The target was sirohydrochlorin cobaltochelatase from the Terrabacteria group, possibly a single domain of it. The site combined aromatic side chains on strands with neighboring helical and loop residues, several of them acidic. The binder was a nanobody.

Target sequence: MTKMVYSPRFARELSRVASARVDQKIYDTLDIIEAVPSIGSRNIPRMIQVEFGEGVLKMVVDPFDIFYEYFDALDTVYVYTLVFQRQAR

Starting nanobody: EVQLVESGGRLVRTGGSLRLSCAASGFISSIILMGWFRQAPGKEREVVAAIILFSDFTWHADFVKGRFTISRDNAKNTVYLQMNSLKPEDTAVYYCAAEALSPGGGGGDKEIYWGQGTQVTVSS

Folding the sequences together gives this model.
Amino acid sequence: MTKMVYSPRFARELSRVASARVDQKIYDTLDIIEAVPSIGSRNIPRMIQVEFGEGVLKMVVDPFDIFYEYFDALDTVYVYTLVFQRQAR
Amino acid sequence: EVQLVESGGRLVRTGGSLRLSCAASGFISSIILMGWFRQAPGKEREVVAAIILFSDFTWHADFVKGRFTISRDNAKNTVYLQMNSLKPEDTAVYYCAAEALSPGGGGGDKEIYWGQGTQVTVSS
């Protein structure tokens, strides 16, 4: 079973989500990522690619983006961060 | 094309300590994870510890429970495995591994590269 690991940054940003509806959508999206880690988009903002490298994937949960990566060696998803979409520019 | 060179494996007594090192060379900018695996005779190769290079997140297998620590040299693509409180059941060939992105892909293709292995033997 694929393991989900959440960075301290992601946990902190998630705790700041005020909308219960958006919060629930984020959790649902994490379940999708766990089931199909390759599902994310490779259309990554330049700033994010510079920070996290070329293997990072994106899932959109308006108004946020979830950035994560899958590591075959560990069968593990590492969730790097949750970014408010205007900040990802 | 990543090359990995391990060193440090040897004979040690139960309760002893040993530090393994692994230096990466070649196309090192493609590496996203480095780690240590081990294989005892007649057993399958198993992951011992790993580090995600872009986050410095470290992972350790339960069977090493705070006895082993993976670390990384900030200035080099070198990882270490500090092995303390060694037990006879830790006897194995230890392999360095690197997970790297394949060239020319959009970041989707990945390969795992292996070192030659270094023997660790823990005597009673």
């Amino acid at each position: 079973m694929t393991k989900m690991v959440y960075s301290p940054r992601f946990a902190r940003e998630l705790s700041r989500v005020a909308s219960a509806r958006v919060d629930q959508k984020i959790y649902d999206t994490l379940d999708i990522i766990e089931a199909v880690p390759s599902i994310g988009s490779r259309n990554i903002p330049r700033m994010i690619q510079v920070e996290f490298g070329e293997g990072v994937l994106k899932m959109v949960v308006d108004p946020f983006d979830i950035f994560y990566e899958y590591f075959d060696a560990l069968d593990t998803v590492y969730v790097y961060t949750l970014v408010f979409q205007r900040q990802a520019r | 094309e990543v090359q990995l060179v391990e060193s440090g494996g040897r004979l040690v007594r139960t309760g002893g300590s040993l530090r393994l090192s692994c230096a990466a060379s070649g196309f090192i900018s493609s590496i996203i994870l480095m780690g240590w695996f081990r294989q005892a005779p007649g057993k399958e190769r198993e992951v011992v510890a790993a580090i995600i290079l872009f986050s410095d997140f470290t992972w350790h297998a339960d069977f090493v429970k705070g006895r082993f620590t993976i670390s990384r040299d900030n200035a080099k693509n070198t990882v270490y495995l500090q092995m303390n409180s060694l037990k006879p059941e830790d006897t194995a060939v230890y392999y360095c591994a690197a997970e790297a992105l394949s060239p020319g892909g959009g970041g989707g293709d990945k390969e795992i590269y292996w070192g030659q292995g270094t023997q660790v033997t823990v005597s009673s």

Residues were numbered sequentially along each chain, not by an antibody scheme. All structures and binding outcomes came from computational prediction, not from measurement.

In the starting design, CDR1 and CDR2 lay against target Phe52, Phe71, Leu74, Tyr78 and Tyr80, while CDR3 hydrogen-bonded to the backbone of target Tyr70, Asp72 and Ala73. Each mutant was built on and compared with the current lead, initially this design.

F57M/K110R was predicted to diminish binding sharply. Phe57 in CDR2 had rested against target Val5 and Tyr78, and Lys110 in CDR3 had made a salt bridge with target Asp72 and a hydrogen bond to the Tyr70 backbone. The mutant could not be placed reliably, and this pair alone did not show which change was responsible.

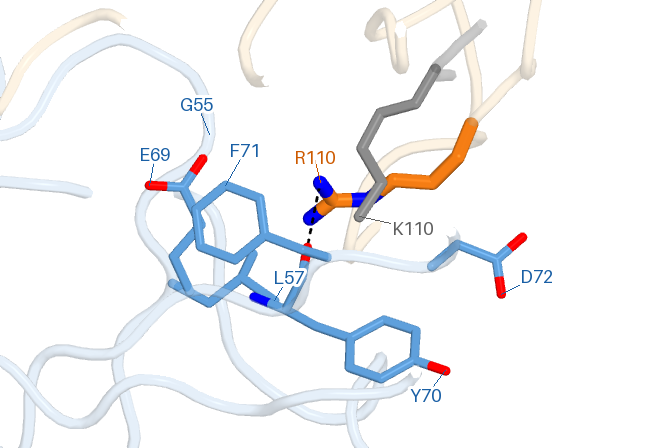
K110R is shown near target Glu69, Tyr70 and Asp72, with the old side chain gray, the new one orange and target residues blue. Dashes in these pictures mark polar contacts in a single prediction; the text goes by what most predictions agree on, which may be fewer bonds.

F57M alone was also predicted to diminish binding greatly, again leaving no dependable complex. This change was therefore damaging enough without K110R. Flexible methionine probably could not replace the flat ring that had fitted against target Val5 and Tyr78.

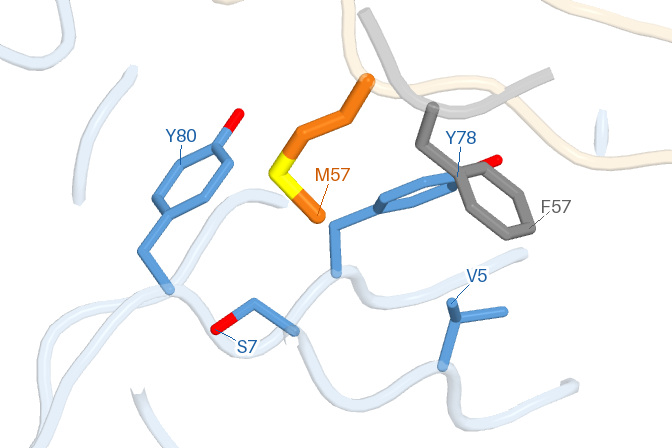
F57M is shown with target Val5, Ser7, Tyr78 and Tyr80.

For E99F/L101S, both in CDR3, predicted binding was much diminished. Binder Glu99 had hydrogen-bonded to the backbone of target Asp72 and Ala73, and binder Leu101 had lain against target Glu54 and Gly55. Phenylalanine cannot make such side-chain bonds and serine offers less packing surface, so either may have contributed. The mutant's position on the target was uncertain.

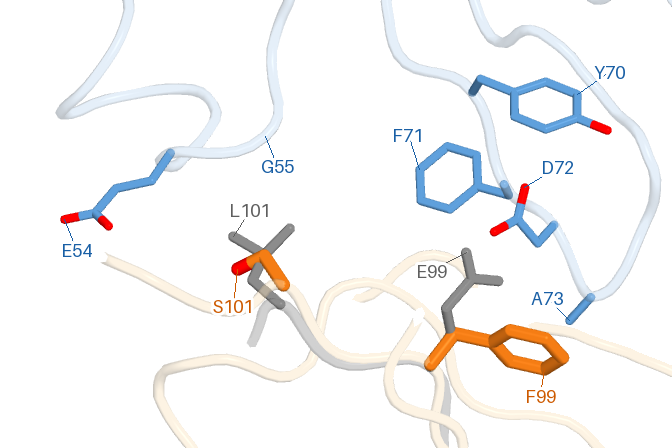
E99F/L101S is overlaid on the earlier design's pose, near target Glu54, Gly55, Asp72 and Ala73.

I32V/I52L was predicted to diminish binding severely. Ile32 in CDR1 and Ile52 in CDR2 had both contacted target Phe71, with Ile52 also reaching target Tyr78. No reliable complex emerged even though both replacements were hydrophobic, suggesting that size or branching mattered at one or both positions.

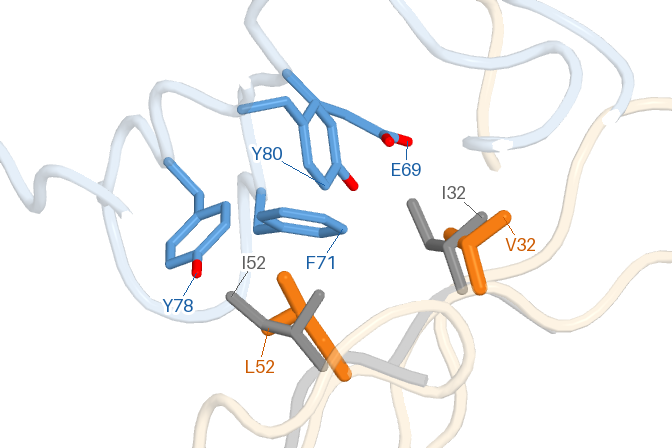
I32V/I52L is shown with target Glu69, Phe71, Tyr78 and Tyr80.

With S55L/G106E, modelled binding was again greatly diminished. Ser55 in CDR2 had sat against target Tyr78 and Tyr80, whereas Gly106 in CDR3 had only grazed target Arg42. Leucine may have been too long for the space, or glutamate may have altered its loop, but there was no trustworthy structure to distinguish these possibilities.

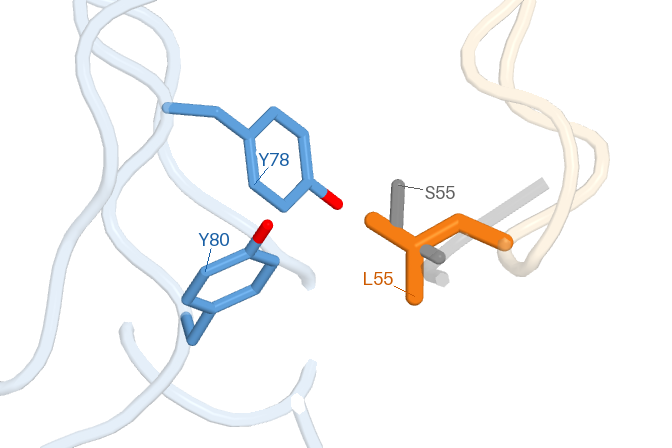
S55L is shown beside target Tyr78 and Tyr80.

F54V/W59Y, both in CDR2, was predicted to boost binding and became the current lead. Binder Phe54 had contacted target Phe52 and Gly53, while valine contacted Phe52 and Tyr80. Binder Tyr59 retained the packing on target Leu74, and binder Ser55 lost contact with target Tyr80. Compact valine plausibly fitted better among the aromatic rings, although the two changes were not separated here.

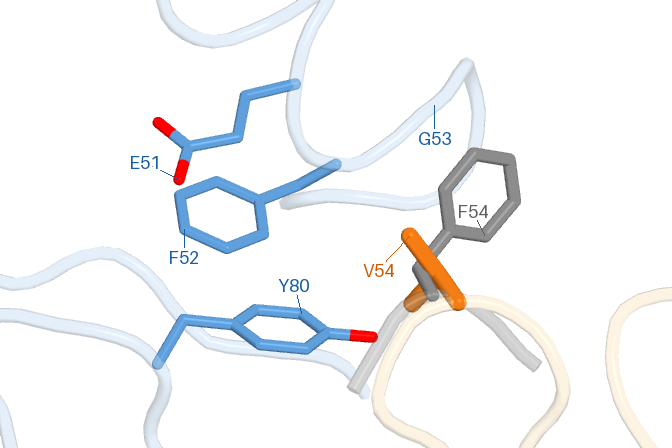
F54V is shown with target Phe52, Gly53 and Tyr80.

I32R boosted predicted binding further and was carried forward. In place of isoleucine's contact with target Phe71, arginine formed a salt bridge with target Glu69, hydrogen-bonded to the Phe52 backbone and lay against Gly53. A long cation apparently suited this acidic edge of the site. In CDR3, Lys110 switched its salt bridge from target Asp72 to Glu69, Asp109 gained one with target Arg42, and Leu101 lost contact with target Gly55.

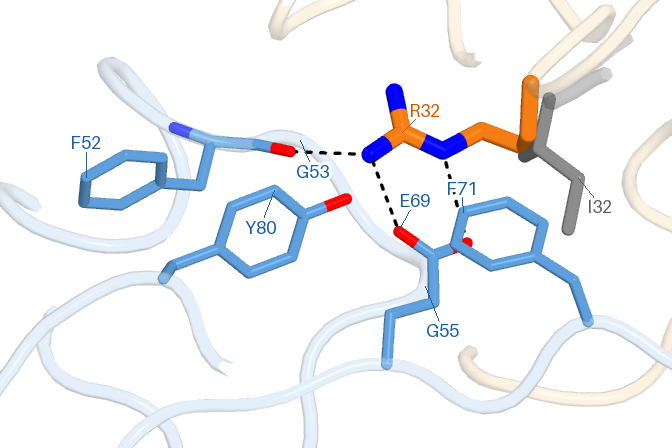
I32R is shown with target Phe52, Gly53, Glu69 and Phe71.

F57L/E99D was predicted to diminish binding steeply, and no credible complex was obtained. It removed the binder ring that had met target Val5 and Tyr78 and shortened the side chain that had reached the backbone of target Asp72 and Ala73. Aspartate kept the charge but may have lacked the reach, though F57M suggested that losing the ring could have been enough.

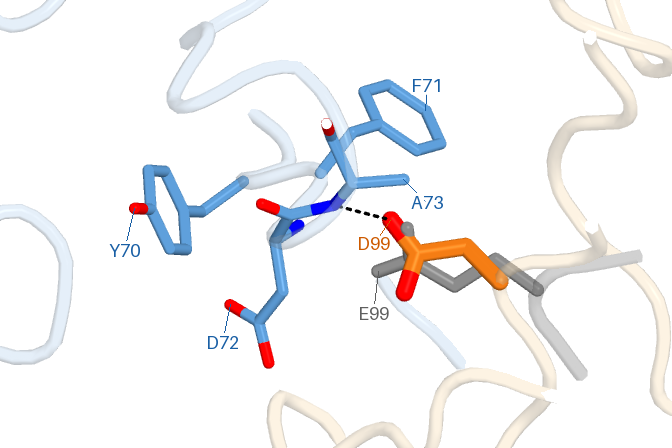
E99D is shown beside target Tyr70, Phe71, Asp72 and Ala73.

S55N/Y59T left predicted binding about the same and was not kept. Binder Asn55 hydrogen-bonded to target Tyr78, where serine had simply packed. Binder Thr59 only brushed target Lys3 and Leu74, giving up tyrosine's packing on the latter. A gain may have offset a loss, or neither change may have mattered much.

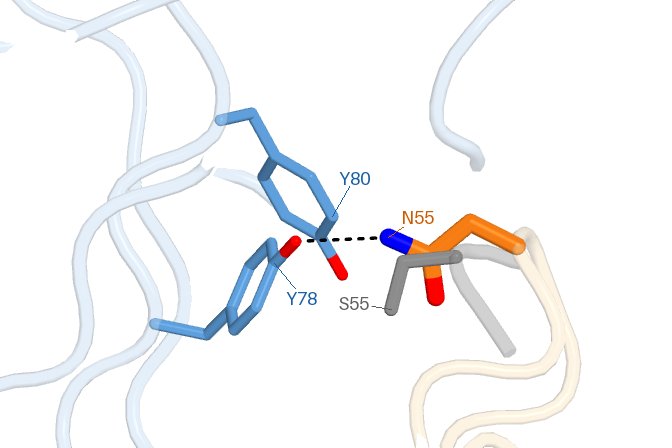
S55N is shown beside target Tyr78 and Tyr80.

I52F/V54F greatly diminished computed binding. Binder Phe52 kept isoleucine's contacts with target Phe71 and Tyr78 and added Leu74. Binder Phe54 met target Phe71, Tyr78 and Tyr80 but lost valine's contact with target Phe52. Binder Arg32 and Tyr59 also gained contacts, yet Ser55 and Phe57 both parted from target Tyr78. The two added rings seemed to displace useful CDR2 packing.

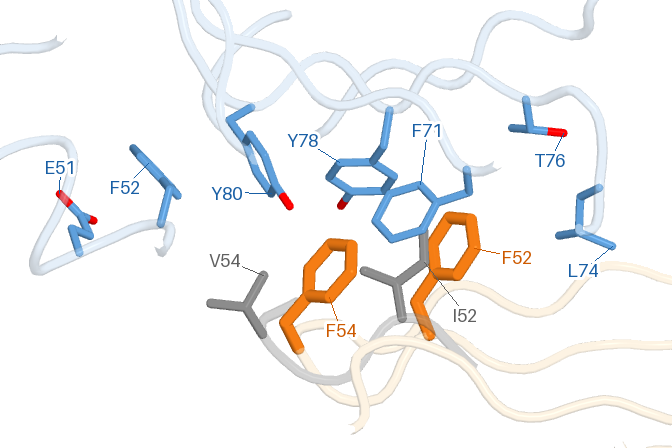
I52F/V54F is shown among target Phe52, Phe71, Leu74, Tyr78 and Tyr80.

G104S was predicted to leave binding essentially unchanged, so the current lead stood. Neither glycine nor serine at this CDR3 position made a persistent contact with the target, which probably explained the tolerance.

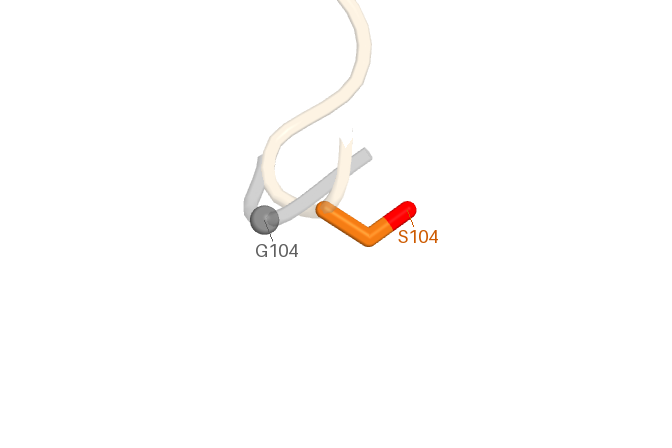
G104S is shown with no target residue near enough to draw.

S55G/I112L was predicted to diminish binding. Binder Gly55 lost serine's contact with target Tyr78. In CDR3, Ile112 had packed against target Asp72 and Ala73, whereas leucine only skimmed Ala73. Both changes thinned the interface, and either could have accounted for the decline.

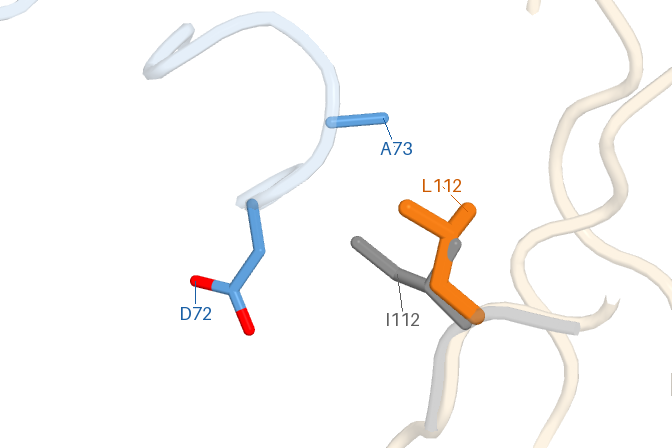
I112L is shown beside target Asp72 and Ala73.

R32K/S55V was predicted to boost binding, and this mutant became the current lead. Binder Lys32 preserved arginine's salt bridge with target Glu69 and its bond to the Phe52 backbone, exchanging the Gly53 contact for a hydrogen bond to the Glu54 backbone. Binder Val55 packed against target Phe52, Tyr78 and Tyr80, where serine had reached only Tyr78. The added bond, fuller coverage of the aromatic patch, or both may have helped.

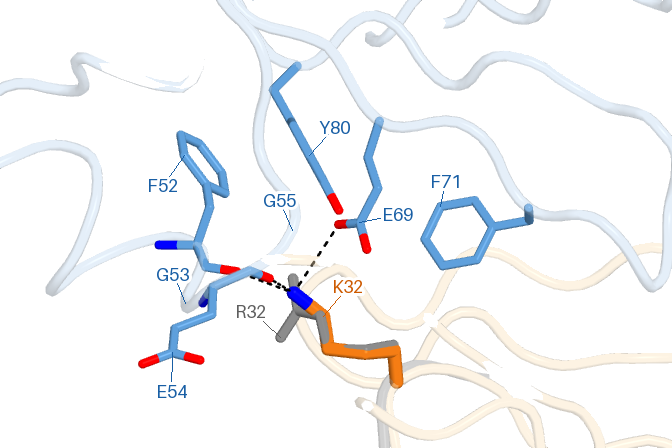
R32K is shown with target Phe52, Gly53, Glu54 and Glu69.

G106W made no appreciable difference to predicted binding and was not retained. Binder Gly106 had lain at the fringe of target Arg42, and tryptophan found no lasting contact, presumably because it pointed away from the site.

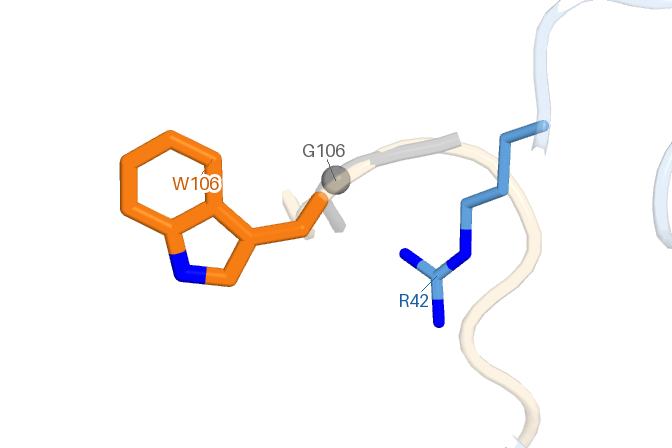
G106W is shown near target Arg42.

With A50Y in CDR2, predicted binding was diminished. Tyrosine contacted target Leu74 as alanine had, and binder Phe37 and Lys110 gained packing on target Leu74 and Glu69, respectively. However, binder Tyr59 lost target Leu74 and binder Ile112 lost target Asp72. The larger side chain probably crowded its neighbors around the helix.

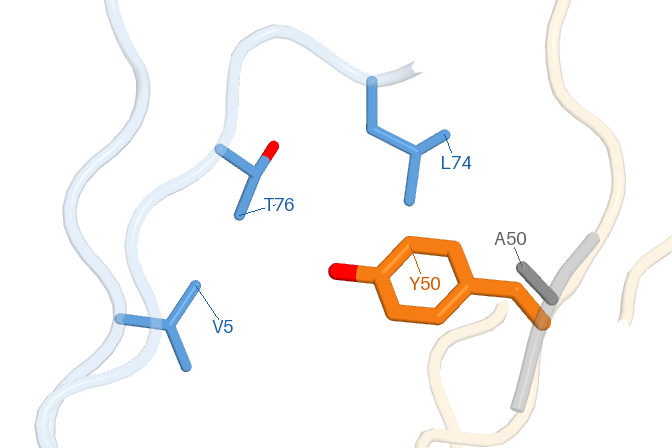
A50Y is shown with target Val5, Leu74 and Thr76.

A50L/V54F was predicted to diminish binding strongly. Binder Leu50 reached target Ala73 as well as Leu74, while binder Phe54 kept target Phe52 but lost valine's contact with Tyr80. The salt bridge from binder Asp109 to target Arg42 disappeared, as did the packing of binder Phe37 and Ile112 on target Ala73 and Asp72, respectively. Extra bulk at either position may have shifted how the nanobody sat.

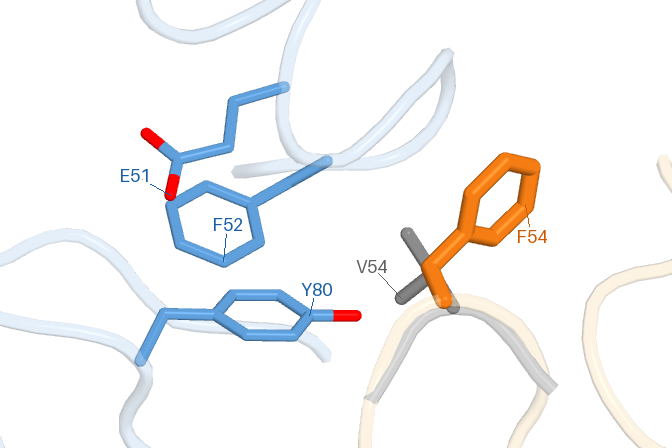
V54F is shown with target Glu51, Phe52 and Tyr80.

E99L sharply diminished predicted binding. Leucine still touched target Phe71 but lost glutamate's packing on Asp72 and its hydrogen bonds to the Asp72 and Ala73 backbone. Binder Phe37 and Ile112 also lost their contacts with this segment. As a single change, it suggested that the carboxylate anchored the nanobody at the start of the target helix, where exposed backbone amides can donate hydrogen bonds.

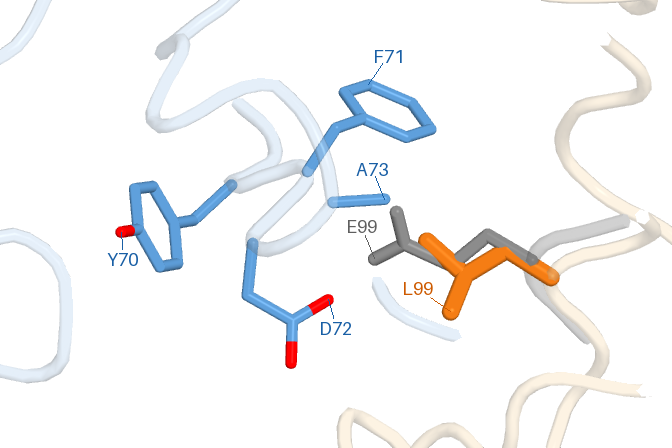
E99L is shown beside target Phe71, Asp72 and Ala73.

The best design overall was the R32K/S55V mutant. It differed from the start by I32K/F54V/S55V/W59Y, changes together predicted to boost binding greatly, and its interface was modelled with confidence.

Final nanobody: EVQLVESGGRLVRTGGSLRLSCAASGFISSIKLMGWFRQAPGKEREVVAAIILVVDFTYHADFVKGRFTISRDNAKNTVYLQMNSLKPEDTAVYYCAAEALSPGGGGGDKEIYWGQGTQVTVSS

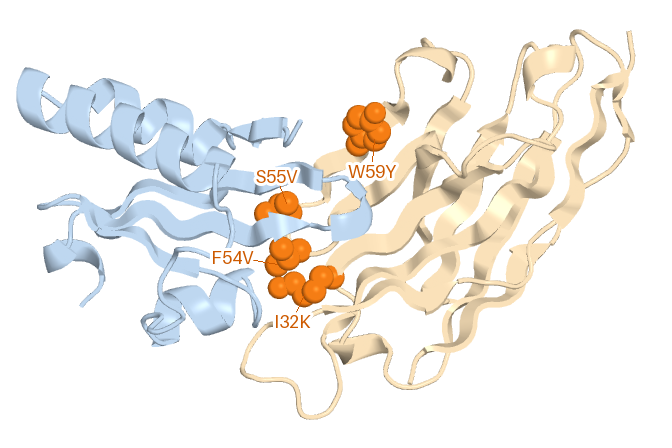
The final complex is shown with the target pale blue, the binder pale orange and the side chains that differ from the start as orange spheres.

Overall, the predictions favored closely fitted hydrophobic packing bordered by polar anchors. On the binder, this meant an aromatic Phe57 against target Val5 and Tyr78, and compact, branched Ile52, Val54 and Val55 across target Phe52, Phe71, Tyr78 and Tyr80. Binder Leu33, a small Ala50 and Tyr59 surrounded target Leu74, while framework Phe37 and CDR3 Ile112 covered target Ala73. The favored anchors were a cation at binder position 32, facing target Glu69 and the nearby backbone, and binder Glu99, bonded to the backbone of target Asp72 and Ala73. Binder Asp109 and Lys110 added salt bridges to target Arg42 and Glu69, whereas single changes at binder positions 104 and 106 offered nothing. The predictions disfavored losing the ring at 57 or the glutamate at 99, adding bulk at 50 and, on the evidence of paired changes only, placing phenylalanine at 52 or 54.